# Designing a minibinder against RimI

The target is the ribosomal protein S18 acetylase RimI from Pseudomonas.

Target sequence: MNTNLSFRPVRDDDLPAICTFAHTPEELYFLAPRARFPLDVDQLATSIAQRSDSSVVCRGDQVLAFANIYKREQGACYVGNVAVAPQARRQGVARFLMQQMARLASEHHAASEMRVSCFNSNAAGLLLYSRLGYTPFALEERLDQRQQPIVLIHLRLPLAD

Starting binder sequence: MKYEGTIIVKIKDENGIYTNKFRLSEEKKKEIVEIFRKLPDDDEEEAKKLIEKLFEIVRELRQ

The predicted pose of the binder on its target:
Amino acid sequence: MNTNLSFRPVRDDDLPAICTFAHTPEELYFLAPRARFPLDVDQLATSIAQRSDSSVVCRGDQVLAFANIYKREQGACYVGNVAVAPQARRQGVARFLMQQMARLASEHHAASEMRVSCFNSNAAGLLLYSRLGYTPFALEERLDQRQQPIVLIHLRLPLAD
Amino acid sequence: MKYEGTIIVKIKDENGIYTNKFRLSEEKKKEIVEIFRKLPDDDEEEAKKLIEKLFEIVRELRQ
């Protein structure tokens, strides 16, 4: 049921709503591992300024999802800060967001491939990307905020042209 | 011959973050893809169990 969804660049007025999407420190860690809980407008604005193509999905005036491009390299666009409002989850909003980000990457950056990174403990994210056709190509081991091992999975999706 | 891997380890301390990344052999890529092929549609707890196997792969790559 993705009728009436729209996709556009982020505006300053969107930021307070986006800051509420992560309800827990764990959810925020999956979205922005260097962010301090709770996410605030200043932290989000800083991330937007350091990245490109920060975009939102809306239903009417309500912002439901957010993402941006944090790296472009050899025909690949890396999408991150992927967040969906809790009340809009499991309604196809994340699929629509990622499809629109892929279109943007292809049309505006001539991308031939999308890339995302997802922590191994973020089961919801991994299920989303798997269902969208992403496949893993690299692993990265990190220490989380509690100094415990965590694996960051790098995934790719070729774009047809 | 096999690809030499680097695991990116991001260690948060006062002086910086050190990382290692492993380039995956085709055999390891297939192993990881097989884990993803078996992911359930909606069962996040079962998905977590399957994905925990990635720690075994990482441990092997470090040796």
């Amino acid at each position: 049921m993705n009728t009436n969804l729209s996709f556009r660049p982020v505006r300053d007025d969107d930021l307070p709503a986006i800051c509420t999407f992560a309800h827990t420190p764990e959810e925020l860690y999956f979205l922005a591992p260097r962010a301090r809980f709770p996410l605030d407008v200043d932290q989000l604005a800083t991330s937007i300024a350091q990245r490109s193509d920060s975009s939102v999905v809306c239903r009417g005036d309500q912002v439901l999802a957010f993402a941006n491009i944090y790296k472009r390299e050899q025909g690949a666009c890396y999408v991150g800060n992927v967040a969906v409002a809790p009340q809009a989850r499991r309604q196809g909003v994340a699929r629509f967001l990622m499809q629109q980000m892929a279109r943007l990457a292809s049309e505006h950056h001539a991308a031939s491939e999308m890339r995302v990174s997802c922590f191994n403990s973020n089961a919801a994210g991994l299920l989303l990307y798997s269902r969208l056709g992403y496949t893993p190509f690299a692993l990265e081991e990190r220490l989380d905020q509690r100094q415990q091992p965590i694996v960051l999975i790098h995934l790719r999706l070729p774009l047809a042209d | 011959m096999k690809y030499e891997g680097t695991i990116i380890v991001k260690i948060k301390d006062e002086n910086g973050i050190y990382t290692n990344k492993f380039r995956l052999s085709e055999e390891k890529k297939k192993e990881i893809v097989e884990i993803f092929r078996k992911l359930p549609d909606d069962d996040e707890e079962e998905a977590k169990k399957l994905i925990e196997k990635l720690f075994e792969i990482v441990r092997e790559l470090r040796q």

All structures and binding changes described here are computational predictions, not experimental observations.

## The helical face and its surroundings

What does I32->P do in the binder's first helix?

Prediction: It is expected to reduce affinity relative to the starting design, which remains the running best. I32 rests against target P136 and L139, whereas the variant cannot be placed reliably. Proline probably disturbs the helix while removing hydrophobic contact.

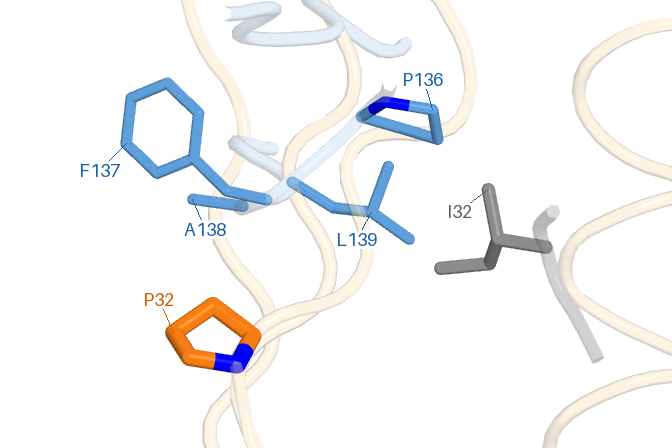
I32->P overlaid on the earlier pose near target P136 and L139, with the old side chain gray, the new one orange and target residues blue. Dashes in these pictures mark polar contacts in a single prediction; a bond that most other predictions lack is treated as absent in the text.

How does the binder fare with F36->K in the first helix and D42->Q in the following loop?

Prediction: This variant is predicted to bind more weakly. F36 nestles among target L126, P136, I153 and L155, while D42 forms salt bridges with target R90 and R131. The new arrangement is uncertain; a charge in the hydrophobic patch, lost charge pairing, or both could be responsible.

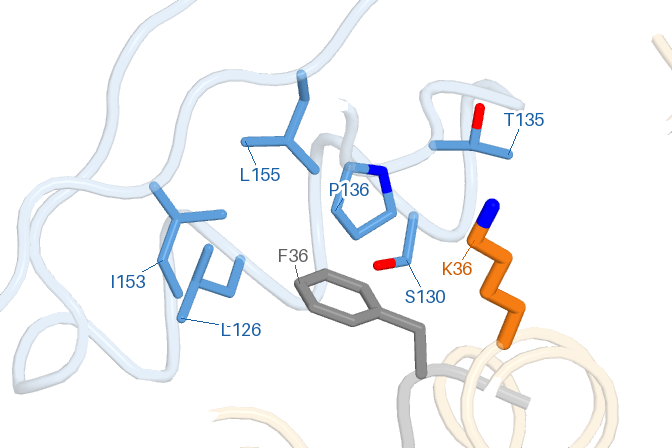
F36->K among target L126, P136, I153 and L155.

What follows from V58->Y in the second helix?

Prediction: Binding is predicted to diminish. V58 sits against target E141 and V151. Tyrosine may be too bulky here, although no dependable model of the complex shows this.

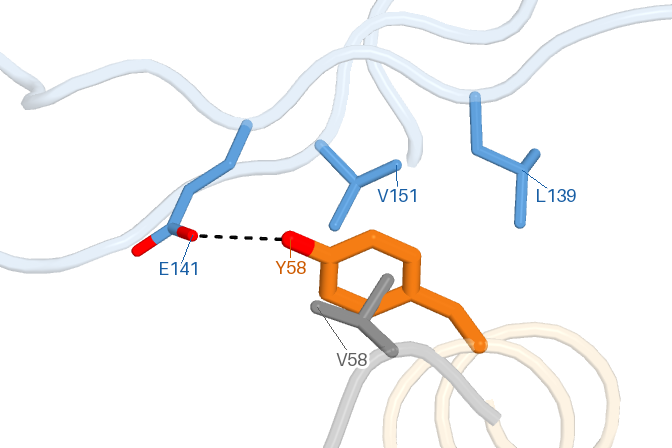
V58->Y beside target L139, E141 and V151.

What is the effect of L24->M in a binder loop?

Prediction: Reduced affinity is expected. L24 only grazes target F137 and A138, and the variant's position is unresolved, so the contacts do not explain the loss.

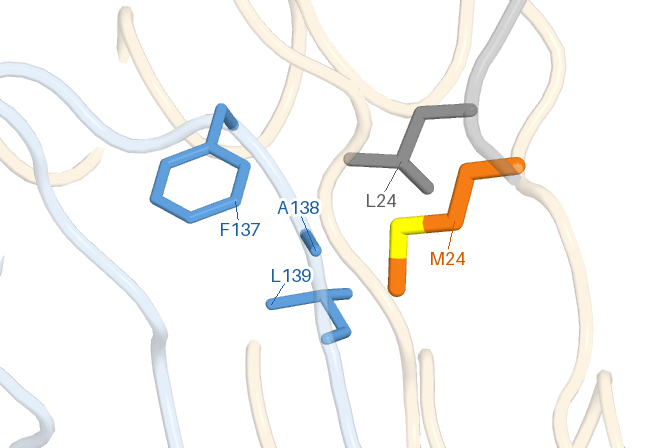
L24->M overlaid on the earlier pose near target F137, A138 and L139.

What happens when I8->N in the binder's first strand accompanies V58->H?

Prediction: The pair is predicted to diminish binding. I8 touches target E140 and shares a backbone hydrogen bond with E141, which binder V58 also contacts. Both replacements make hydrophobic positions more polar, but their effects cannot be separated, and no reliable binding geometry emerges.

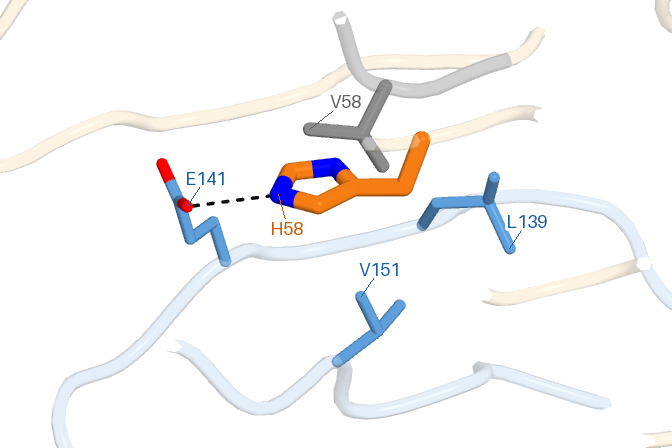
V58->H beside target L139, E141 and V151.

How does the loop replacement L24->F compare with the running best?

Prediction: It is predicted to bind more weakly, with its placement again uncertain. Leucine's faint contact with target F137 and A138 explains little. Since methionine also loses, leucine's shape may matter to the binder's own fold.

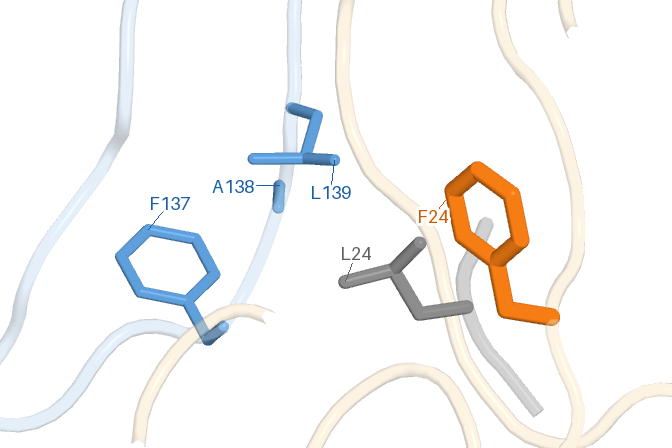
L24->F overlaid on the earlier pose near target F137, A138 and L139.

What does A47->W do in the second helix?

Prediction: It is expected to reduce affinity. The small methyl group of A47 lies against target L127. Tryptophan plausibly crowds this junction, though its own contacts cannot be established.

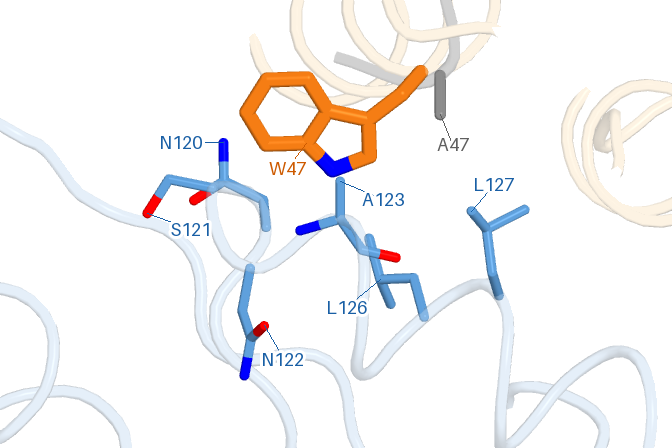
A47->W near target N120, A123, L126 and L127.

What if F36->K is paired with E44->P in the second helix?

Prediction: Weaker binding is predicted, with no trustworthy arrangement of the complex. The ring of F36 again leaves its hydrophobic patch, and proline replaces a glutamate that touches target A123 and A124. Both variants containing K36 lose, which casts suspicion on it without isolating it.

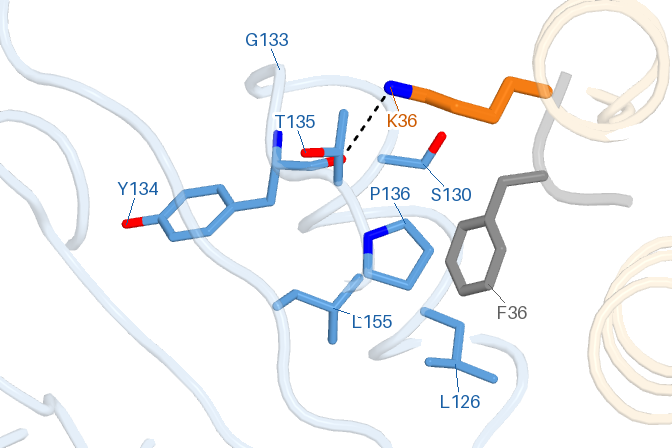
F36->K near target L126, S130, P136 and L155.

## Charged positions in and beside the second helix

What comes of E52->Q in the second helix?

Prediction: It is expected to enhance affinity, and the variant becomes the running best. E52 brushes target N120, while Q52 makes no lasting target contact. Elsewhere, binder I7 gains contact with target F137, I8 a backbone hydrogen bond to F137, and V9 contact with L139; binder V58 loses target E141. Removing the charge seems to help indirectly, perhaps by changing how the strand settles.

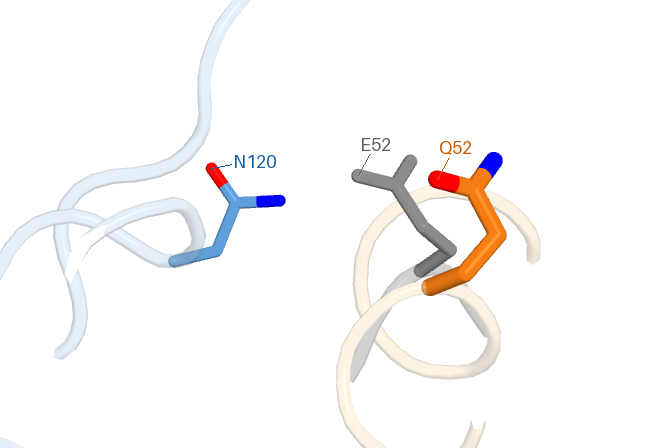
E52->Q beside target N120.

How does R62->K, near that helix's end, affect binding?

Prediction: Affinity is expected to stay about the same, so R62 is retained. Lysine preserves the salt bridge with target E141 and also lies against that residue, while binder I51 loses contact with target A123. Either positive side chain appears adequate.

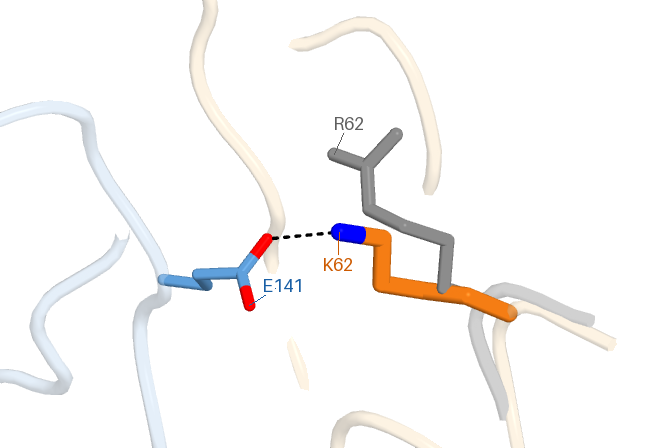
R62->K beside target E141.

What does D42->L do in the loop between the helices?

Prediction: It is predicted to boost binding and is carried forward. In the running best, D42 has already lost its original salt bridges and only skims target R90 and L127. L42 hydrogen-bonds through its backbone to target R131. Binder L39 and P40 gain contact with target S130, and P40 trades L127 for R131; binder V9 and E44 lose target L139 and A124, respectively. The benefit may come from reseating the loop.

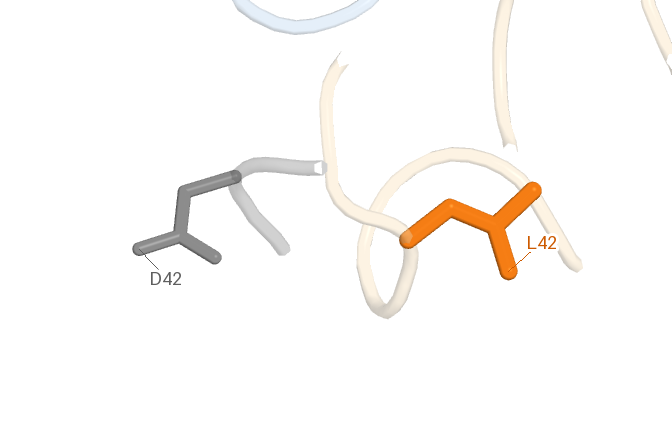
D42->L with the old binder overlaid on the new pose and no target residue close enough to draw.

## The N-terminal segment and the helix junction

What is the effect of T6->A in the binder's N-terminal loop?

Prediction: The variant is predicted to bind more tightly and becomes the running best. Both side chains make only glancing contact with target F137. However, binder K2 now meets target G133 and T135, with a backbone hydrogen bond to T135, suggesting that alanine lets the terminus settle closer.

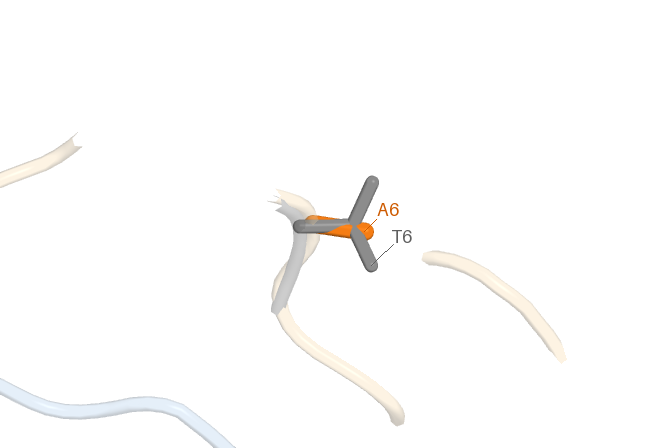
T6->A, with no target residue near enough to show.

How does the second helix respond to A47->Y?

Prediction: This replacement is expected to reduce affinity sharply. Tyrosine contacts target A123 in place of L127, and binder K2 loses its hold on target G133 and T135. New contacts from binder V9 to target L139 and from F36 to S130 apparently cannot compensate. Together with tryptophan's result, this suggests that position 47 has little room.

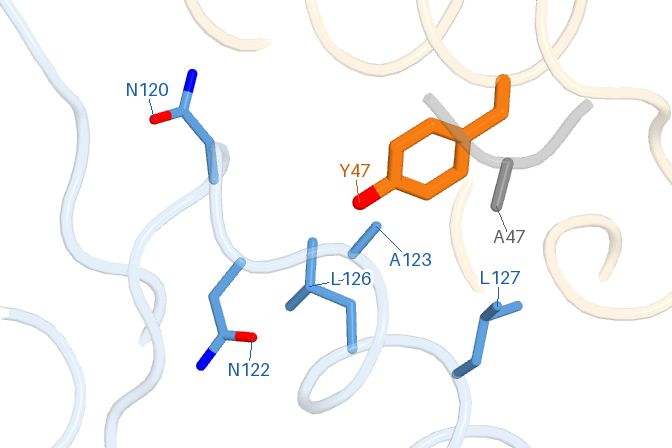
A47->Y near target A123, L126 and L127.

What happens with I11->L and K12->I together in the first strand?

Prediction: The pair is predicted to boost binding, and both join the running best. L11 rests on target E141, which I11 scarcely reached. Position 12 gives up a salt bridge with target E140, but still hydrogen-bonds to E141, keeps contact with R142 and adds packing against E141 and L143. Closer packing and removal of lysine's charge beside positive R142 may both help; neither replacement can be credited alone.

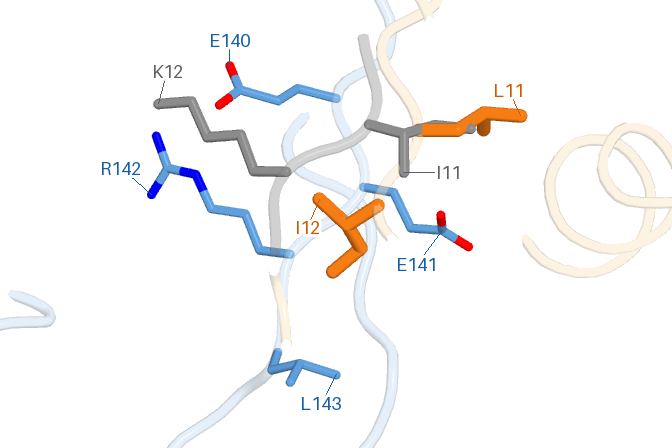
I11->L and K12->I alongside target E140, E141, R142 and L143.

What does K10->I do in the same strand?

Prediction: It is predicted to diminish binding, so K10 stays. Lysine lies against target E140, and its backbone pairs with L139 and E141. Isoleucine contacts and pairs with L139 only, while binder E44 gains contact with target L127. The shortened strand pairing is a likely cost.

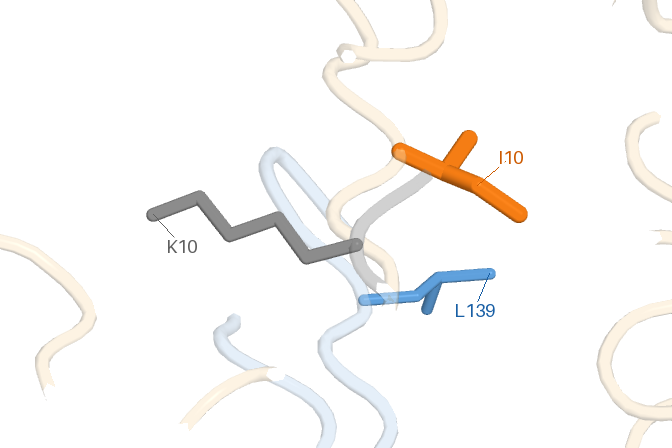
K10->I near target L139, with the old binder overlaid on the new pose.

What follows from I7->V, just before that strand?

Prediction: The variant is predicted to bind far more weakly and is dropped. I7 spans target P136, F137, A138 and L139, whereas valine reaches only L139. Binder I12 also loses target L143, and R59 its salt bridge with E141, although Y3 and E44 gain contacts with target P136 and L127. Isoleucine's extra carbon may help anchor the whole strand.

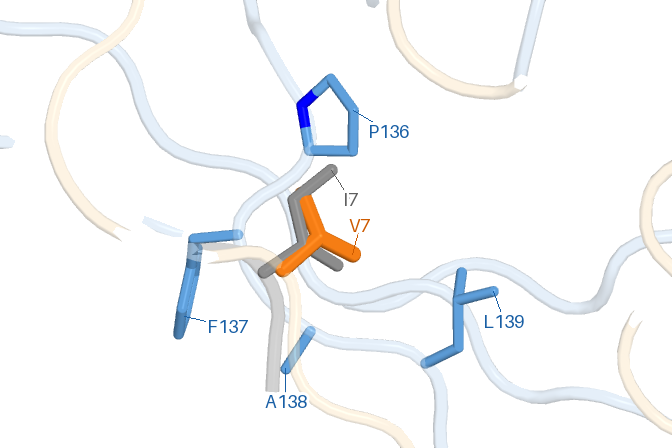
I7->V beside target P136, F137, A138 and L139.

How does K48->Q fare in the second helix?

Prediction: Binding is expected to be essentially unchanged, and K48 stays. Both side chains lean on target A123, and binder E44 gains contact with target L127. The positive charge seems dispensable here.

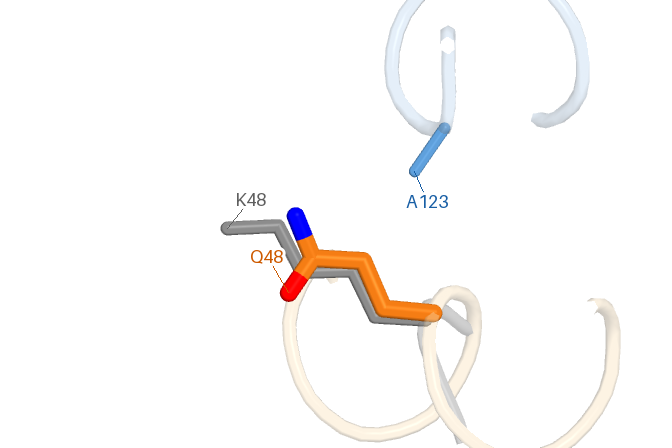
K48->Q beside target A123.

## The whole interface

The overall best design carries T6->A, I11->L, K12->I, D42->L and E52->Q. Its interface is modelled with confidence, and it is predicted to bind far more tightly than the starting design.

Final binder sequence: MKYEGAIIVKLIDENGIYTNKFRLSEEKKKEIVEIFRKLPDLDEEEAKKLIQKLFEIVRELRQ

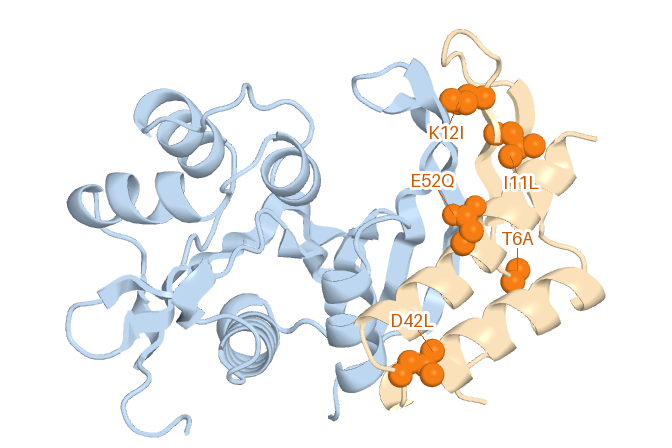
The final complex, with the target pale blue, the binder pale orange and side chains that differ from the start as orange spheres.

The predictions favor a binder strand paired with target F137 through E141, using the backbone at positions 8, 10 and 12. Isoleucine is preferred to valine at 7 and lysine to isoleucine at 10, while the hydrophobic pair L11 and I12 covers target E141 to L143.

On the helical face, they favor hydrophobic side chains: binder I32 and F36 around target P136, I51 against L126, and L54, F55 and V58 along the stretch from P149 to I153. Small A47 suits the junction with target L127, and either arginine or lysine at 62 complements target E141. At the margins, binder A6, L42 and Q52 are favored, apparently for their effects on contacts elsewhere.

The predictions argue against proline at 32, large aromatics at 47, tyrosine at 58, and methionine or phenylalanine at 24. Lysine at 36 also looks unfavorable, though that evidence comes only from paired replacements.